Designing a nanobody against a Rhizobiaceae nucleotidyltransferase domain-containing protein

Target sequence: MLGALLLNPEKEFGTNELLSIGGPGVGAGRNIIRAFERSDIVVKSSRGNQVVYSINSKNPIYNELRLICLKTFGLRDVIAGVLRPLRDRIELAFIFGSVVKGSERASSDVDLMVVGNIDFLEIGEAVQKMEEVVGREIDLQLHTSEEWKQLAGDRVIGAIMGGEKIMVVGGCP

Starting nanobody, numbered sequentially along the chain: QVQLVESGGGLVQAEGSLRLSCLVSGDVLNAISMGWYRQAPGKQREFVARIYLNGKIKYADSVRGRFTISKDNSKKTLYLQMGSLQPEDTAVYYCRLQYYASYWGQGTQVTVSS

Folding the sequences together gives this model.
Amino acid sequence: MLGALLLNPEKEFGTNELLSIGGPGVGAGRNIIRAFERSDIVVKSSRGNQVVYSINSKNPIYNELRLICLKTFGLRDVIAGVLRPLRDRIELAFIFGSVVKGSERASSDVDLMVVGNIDFLEIGEAVQKMEEVVGREIDLQLHTSEEWKQLAGDRVIGAIMGGEKIMVVGGCP
Amino acid sequence: QVQLVESGGGLVQAEGSLRLSCLVSGDVLNAISMGWYRQAPGKQREFVARIYLNGKIKYADSVRGRFTISKDNSKKTLYLQMGSLQPEDTAVYYCRLQYYASYWGQGTQVTVSS
């Protein structure tokens, strides 16, 4: 949930919207939201009868939190969000390479694998959105599901699949 | 196979101009994006300029207003027009194409003397 808040600084989130992003159960998620409010990480406000939350960009460590988020879990959240409209056509998507291993440098690309039968223009617009939000390049590898089956024995793909990955779409490989 | 060949590098005096070219083999000029990167000795590769399929262009802050990226689909060529060159622009310049995967050229040396 922190990743969504930090990467969408102008967006207001309802309580149920934040809980659905967080992944933990409702009780644990509410405790996290309260902790964020107590530490001035988020701002609680009202939109009609609804409680909404947004990131507190005036927090003294806001820029540090945003950088940590972008280099860790927030990257996954951005990519998953951008890919959501395409999810039905994606068999598998994951982040790999130096970003996952923690060996990245400030100018390092984000290596992204996408397997599926996706219109080229649509994935292109998605990559552009990812790059705009993340502020870093997305180094895309796109394969059809048919090509992916034929790559099961490929040396380069085997090395990628054997390494550390952050799953975005699909089950455990 | 996709291949990228850069040209147009060389030695130029400060405040001078160069135009880099990147010839693309195959019919992939409708790639997701195409761009230029550079790497100075002992430094990490850095982004210079990118053009997307929808025509949107992005520049690194250090080159904004001095460099212009363009492409010519009929010639299968990506260009980087570099003006007001400074010694800090000295690097190997690489062409990149994002299609089904990322493809990189071998690079062309640009040296800016004071």
């Amino acid at each position: 949930m922190l990743g969504a808040l930090l990467l969408n600084p102008e967006k207001e989130f309802g309580t149920n919207e934040l809980l659905s992003i967080g992944g933990p159960g409702v009780g644990a998620g509410r405790n996290i939201i309260r902790a964020f409010e107590r530490s001035d990480i988020v701002v609680k406000s009202s939109r009609g009868n609804q409680v909404v939350y947004s990131i507190n960009s005036k927090n003294p460590i806001y820029n540090e939190l945003r950088l940590i988020c972008l280099k860790t879990f927030g990257l996954r959240d951005v990519i998953a969000g951008v890919l959501r409209p395409l999810r039905d056509r994606i068999e598998l998507a994951f982040i790999f390479g130096s970003v996952v291993k923690g060996s990245e440098r400030a100018s390092s690309d984000v290596d992204l694998m996408v397997v599926g039968n996706i219109d080229f223009l649509e994935i292109g617009e998605a990559v552009q959105k990812m790059e705009e939000v993340v502020g870093r390049e997305i180094d895309l590898q796109l394969h059809t599901s048919e090509e992916w089956k034929q790559l099961a024995g490929d040396r380069v793909i085997g090395a990628i699949m054997g390494g550390e990955k952050i799953m975005v779409v699909g089950g455990c490989p | 196979q996709v291949q990228l060949v850069e040209s147009g590098g060389g030695l130029v005096q400060a405040e001078g101009s160069l135009r880099l070219s990147c010839l693309v083999s195959g019919d992939v000029l409708n790639a997701i994006s195409m761009g230029w990167y550079r790497q100075a000795p002992g430094k990490q590769r850095e982004f210079v300029a990118r053009i997307y399929l929808n025509g949107k262009i992005k520049y690194a802050d250090s080159v904004r207003g001095r460099f212009t990226i363009s492409k010519d689909n009929s010639k299968k060529t990506l260009y980087l027009q570099m003006g007001s060159l400074q010694p800090e622009d000295t690097a190997v310049y690489y062409c990149r194409l994002q299609y089904y995967a990322s493809y990189w050229g071998q690079g062309t040396q640009v040296t800016v003397s004071s």

Every structure here, and the effect of every substitution, is computed rather than measured.

1. Suppose we drop the nanobody's Arg96Ser variant. Would we miss a better binder? No, predicted binding falls far below that of the starting design, our reference. In CDR3, Arg96 forms salt bridges with the target's Glu137 and Asp139 and hydrogen-bonds to the backbone of Ile138. Short, neutral serine offers neither the reach nor the charge, which probably explains why the variant has no reliable pose.

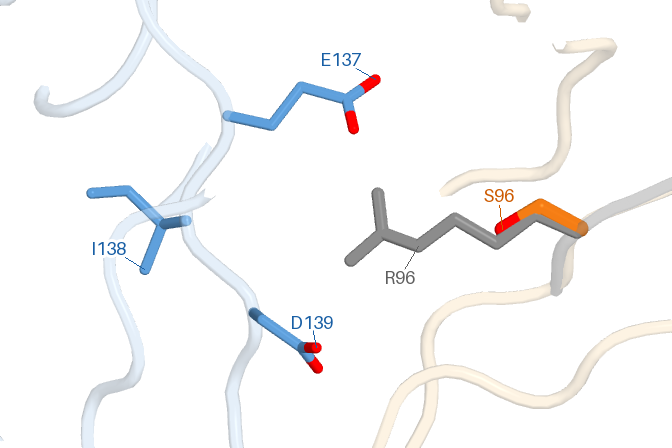
Arg96Ser laid onto the reference pose near target Glu137, Ile138 and Asp139, with the old side chain gray, the new one orange and target residues blue. Each close-up shows one of several predicted models, with close polar atoms joined by dashes; a bond that most other predictions lack is treated as absent in the text.

2. Is Tyr52Leu + Tyr100Phe bad news for binding? Yes, the predicted loss is large. The binder's Tyr52, in CDR2, rests against target Gln128 and hydrogen-bonds to Glu131, a bond leucine's side chain cannot make. Tyr100, in CDR3, lies against target Phe120 and Leu142 and pairs its backbone with that of Leu142. Phenylalanine could in principle do the same, but no convincing complex emerges, and we cannot divide the blame.

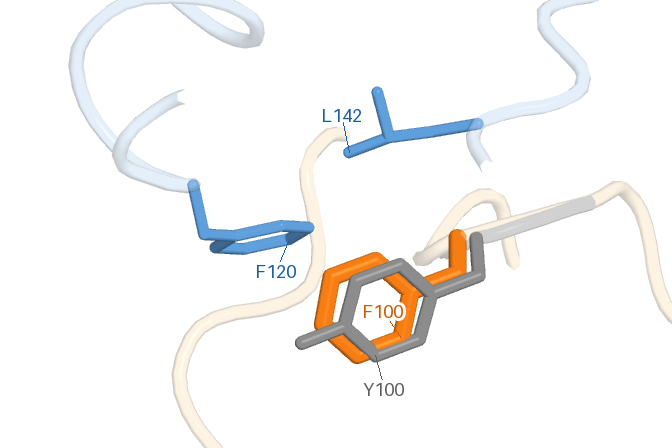
Tyr100Phe with target Phe120 and Leu142.

3. Does Arg96Met + Ala101Phe compromise binding relative to the reference? Yes, severely, according to the prediction. Methionine is long but uncharged, so it cannot replace the salt bridges of the binder's Arg96. Ala101, also in CDR3, only grazes target Leu140. With no dependable pose, we cannot tell whether a ring fits there, and losing the arginine could be explanation enough.

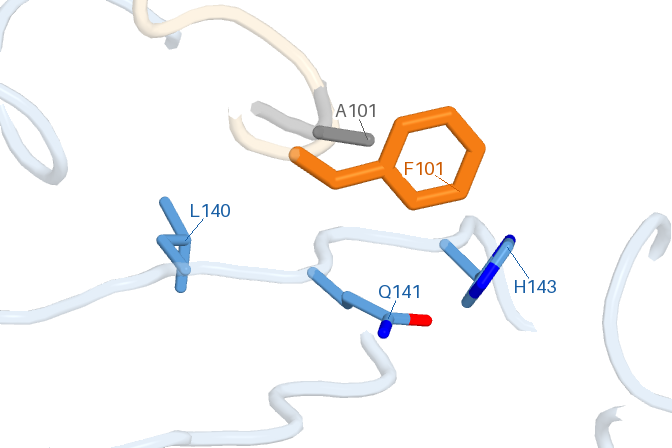
Ala101Phe laid onto the reference pose near target Leu140, Gln141 and His143.

4. Is Asn30His + Ile32Phe likely to gain or lose affinity? It is predicted to lose a great deal. Both positions are in the binder's CDR1. Asn30 hardly reaches target Phe120, whereas Ile32 nestles against Phe120, Gly124 and Val127 on a target helix. A rigid ring may crowd that spot, although the variant's placement is uncertain and the histidine may contribute too.

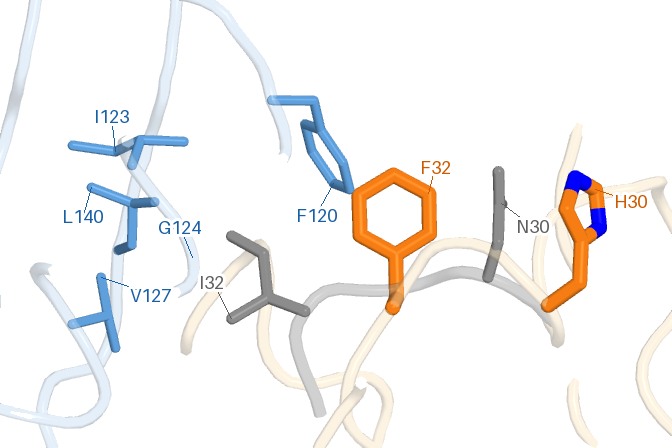
Ile32Phe and Asn30His laid onto the reference pose near target Phe120, Ile123, Gly124, Val127 and Leu140.

5. Does Tyr99Phe leave affinity intact? Yes, predicted affinity is about the same. This CDR3 residue leans on target Phe120 both before and after the substitution, so its hydroxyl appears dispensable. With no clear gain, the reference keeps tyrosine.

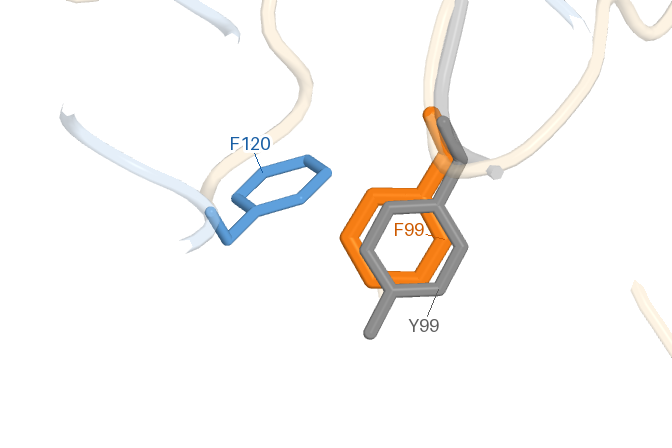
Tyr99Phe with target Phe120.

6. If we set Tyr99Val aside, do we pass over a better binder? No, binding is predicted to decline. Valine is hydrophobic but short and branched, and the contact with target Phe120 gives way to an uncertain pose. Since phenylalanine serves here, the likely requirement is the reach and flat face of an aromatic ring.

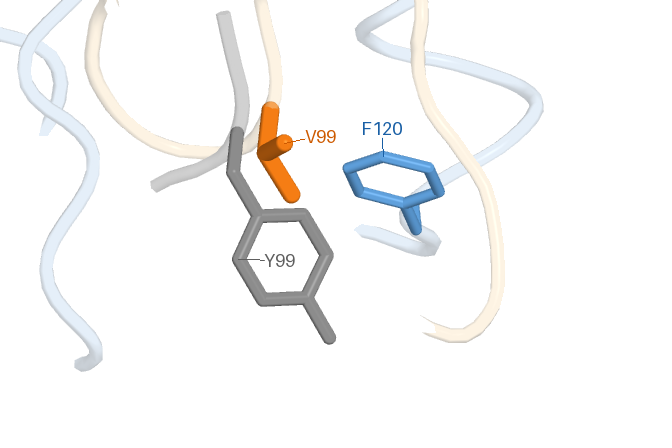
Tyr99Val with target Phe120.

7. May I ask whether Tyr52Ile + Arg96Gly is bad news? It is, with far weaker predicted binding. Isoleucine cannot repeat the hydrogen bond from the binder's Tyr52 to target Glu131, and glycine leaves no side chain to meet Glu137 and Asp139. The complex cannot be placed with confidence. Because losing Arg96 is so costly by itself, we learn little about position 52.

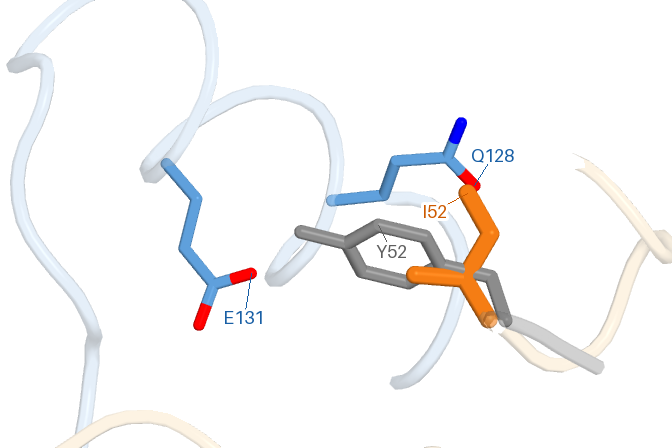
Tyr52Ile laid onto the reference pose near target Gln128 and Glu131.

8. Does Lys56Asp compromise binding? No, it is a predicted improvement, and it becomes the reference. In CDR2, Lys56 forms a salt bridge with target Glu132. Aspartate instead hydrogen-bonds to target Gln128, while sitting near the like charge of Glu132. The binder's Arg50 also loses its packing and salt bridge with target Glu137, and Ser102 its hydrogen bond to Asp139. The new bond may help, but these contacts do not readily explain the gain.

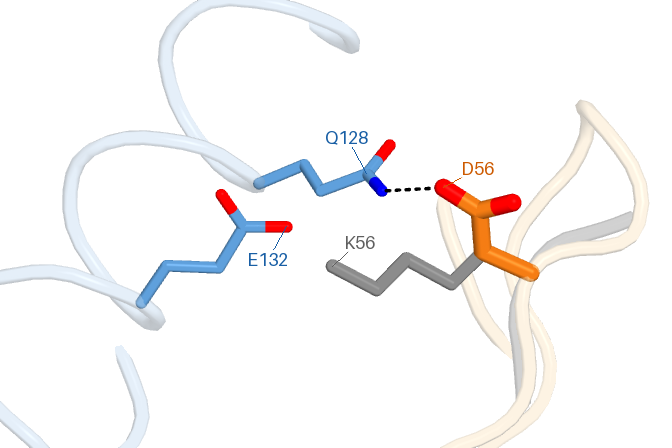
Lys56Asp with target Gln128 and Glu132.

9. Should we expect Asn30Ser to gain or lose affinity? Neither, as predicted affinity holds roughly steady. Both small polar side chains merely brush target Phe120, so this CDR1 position seems to contribute little. The reference retains Asn30.

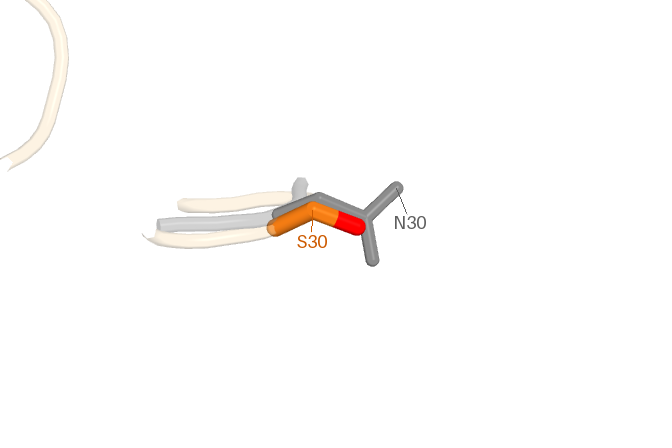
Asn30Ser, with no target residue close enough to be drawn.

10. Does Leu29Ser + Tyr52Trp leave affinity where it is? No, predicted affinity rises, and both substitutions enter the reference. Binder position 29, in CDR1, has no lasting target contact with either side chain. Trp52 gives up tyrosine's hydrogen bond to target Glu131 but spreads across Gly124, Val127, Gln128 and Glu131. The binder's Ile32 shifts from Gly124 and Val127 to Ile123, its Leu53 settles against Phe120 and Leu121, and its Asn54 releases Gln128. Since glycine leaves a helix surface open, the broad indole plausibly fits well there, though a contribution from Ser29 cannot be excluded.

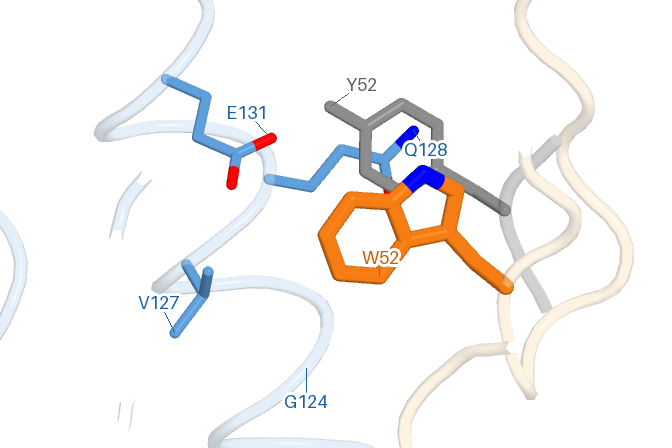
Tyr52Trp with target Gly124, Val127, Gln128 and Glu131.

11. Would dropping Arg50Gln cost us a better binder? No, its predicted binding is far poorer than that of the reference. The binder's Arg50, in CDR2, forms a salt bridge with target Glu131. Glutamine remains polar but is shorter and neutral, and no trustworthy pose results. This acidic part of the target seems to need a positive partner.

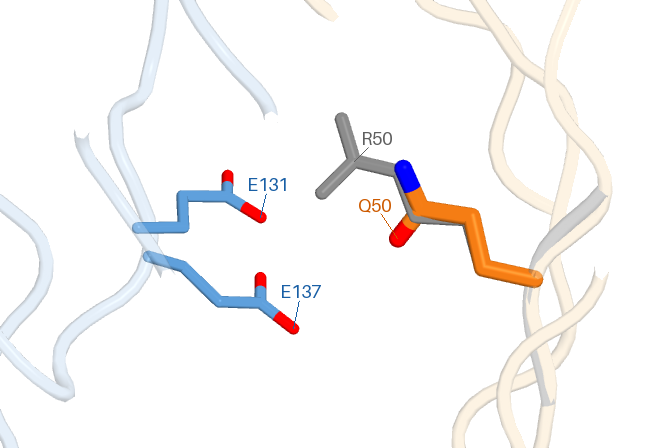
Arg50Gln laid onto the reference pose near target Glu131 and Glu137.

12. And is Asp56Tyr + Tyr100Phe bad news? Yes, predicted binding drops steeply. The binder's Phe100 preserves the packing on target Phe120 and Leu142 and the backbone bond to Leu142. Tyr56 still touches target Gln128, but its hydrogen bond goes to Glu132 instead. The binder's Asn30 gains contact with Phe120 and its Asn54 bonds to Gln128, yet Trp52 loses Gly124, Val127 and Glu131. That loss may be the cost. We cannot clear Phe100, however, because both variants carrying it fare badly.

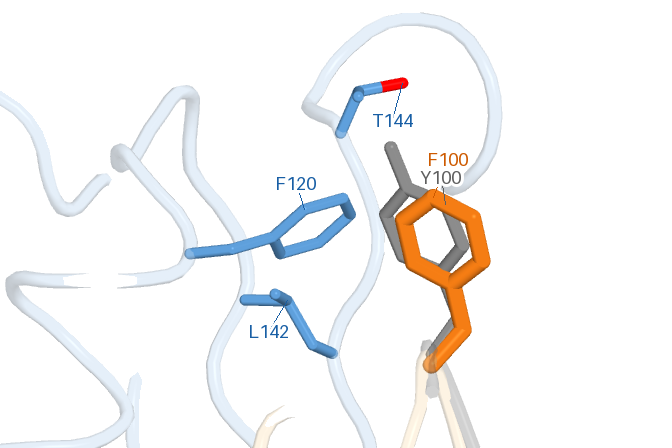
Tyr100Phe with target Phe120, Leu142 and Thr144.

13. Does Leu53Phe + Arg96Gly weaken binding relative to the reference? Yes, greatly, in the prediction. The binder's Leu53, in CDR2, makes hydrophobic contact with target Phe120 and Leu121, which a ring might or might not preserve. Glycine again removes the salt bridges to target Glu137 and Asp139. That alone could account for the unsettled pose, leaving Phe53 unjudged.

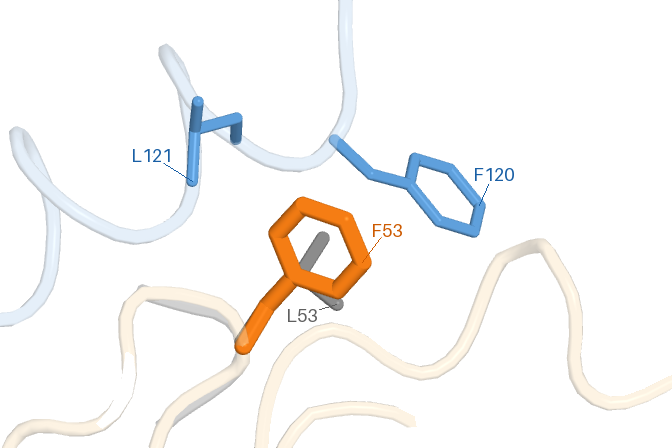
Leu53Phe laid onto the reference pose near target Phe120 and Leu121.

14. Which way is Ala101Ile likely to move affinity? Neither way, since the prediction is about level. Alanine skims target Leu140, and isoleucine only skims Leu140 and Gln141. The binder's Tyr100 picks up target Thr144, while Ser102 loses the hydrogen bond to Asp139 that it has in the current reference. The extra bulk apparently finds no pocket to fill, and Ala101 stays.

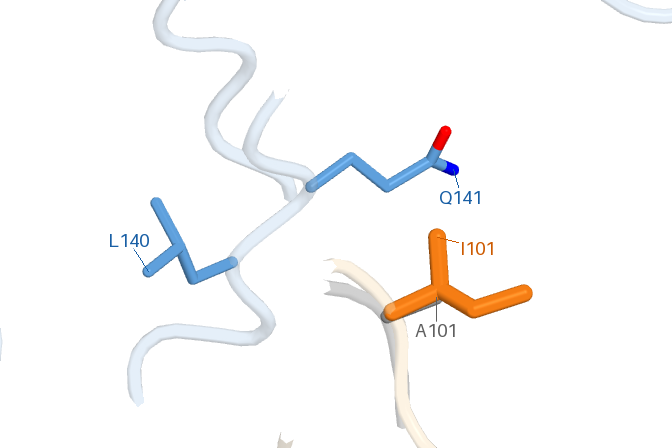
Ala101Ile with target Leu140 and Gln141.

15. Does affinity survive Ile32Trp + Asn54Lys intact? No, it is predicted to fall sharply. The binder's Ile32 touches target Phe120 and Ile123, whereas Trp32 covers Phe120, Gly124, Val127 and Leu140. In CDR2, Lys54 replaces asparagine's hydrogen bond to target Glu125 with packing and a salt bridge. Further salt bridges link the binder's Arg50 to Glu137 and Arg96 to Asp109. But Trp52 loses Gly124, Val127 and Glu131, suggesting that the tryptophans compete for one patch. Neither substitution is tested alone, but added contacts evidently need not improve a design.

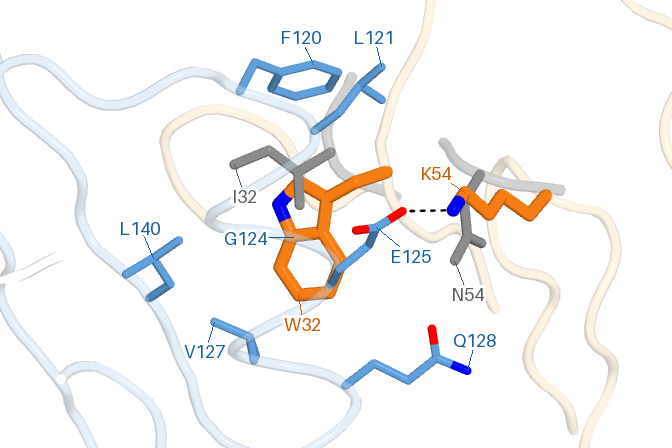
Ile32Trp and Asn54Lys with target Phe120, Leu121, Gly124, Glu125, Val127, Gln128 and Leu140.

16. If we leave out Leu53Gln + Arg96Asp, do we miss a better binder? No, predicted binding is far worse, and the reference stands. Glutamine puts a polar group where the binder's Leu53 meets hydrophobic target Phe120 and Leu121. Aspartate puts a negative charge where Arg96 meets target Glu137 and Asp139. No credible pose is found, and either mismatch could contribute.

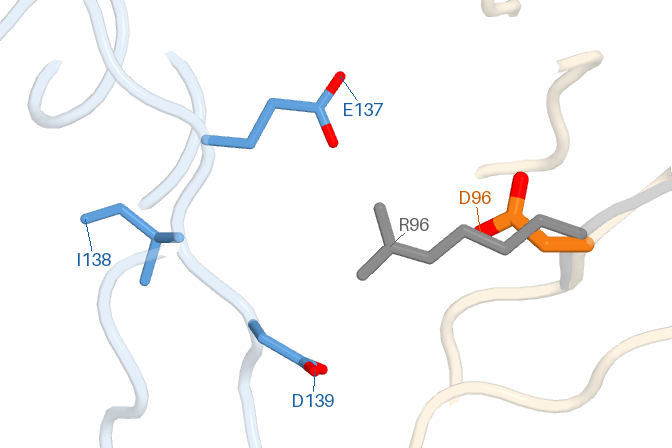
Arg96Asp laid onto the reference pose near target Glu137, Ile138 and Asp139.

The best design overall comes from round 10 and carries Leu29Ser + Tyr52Trp + Lys56Asp. It is predicted to bind far better than the starting nanobody, with moderate confidence in the modelled interface.

Final sequence: QVQLVESGGGLVQAEGSLRLSCLVSGDVSNAISMGWYRQAPGKQREFVARIWLNGDIKYADSVRGRFTISKDNSKKTLYLQMGSLQPEDTAVYYCRLQYYASYWGQGTQVTVSS

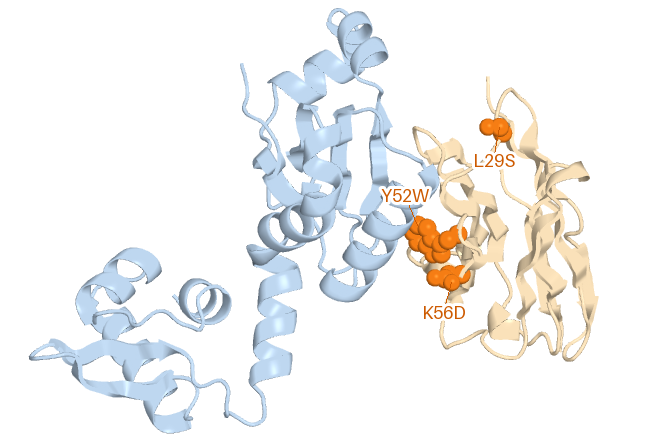
The whole final complex, with the target pale blue, the binder pale orange and the side chains that differ from the start as orange spheres.

So what does this target want from a binder? The predictions favor long, positive side chains facing its acidic residues: Arg96 for target Glu137 and Asp139, and Arg50 for Glu131. Along the neighboring target strand, the best design keeps hydrogen bonds from binder Gln98 and Tyr100 to the backbone and from Ser102 to Asp139, while framework Tyr37 bonds to Glu137.

On the target helix, they favor hydrophobic cover around Phe120, supplied by binder Ile32, Leu53, Tyr100 and an aromatic ring at 99. A broad Trp52 lies over target Gly124 and Val127, with small polar Asn54 and Asp56 meeting Glu125 and Gln128. Binder positions 30 and 101 tolerate the modest changes tried alone, without benefit.

The predictions argue against removing either arginine or shrinking position 99 to valine. More tentatively, since the evidence comes from paired substitutions, they disfavor aliphatic residues at 52, phenylalanine at 100, and bulky rings at 32 or 56 that may draw Trp52 off the helix.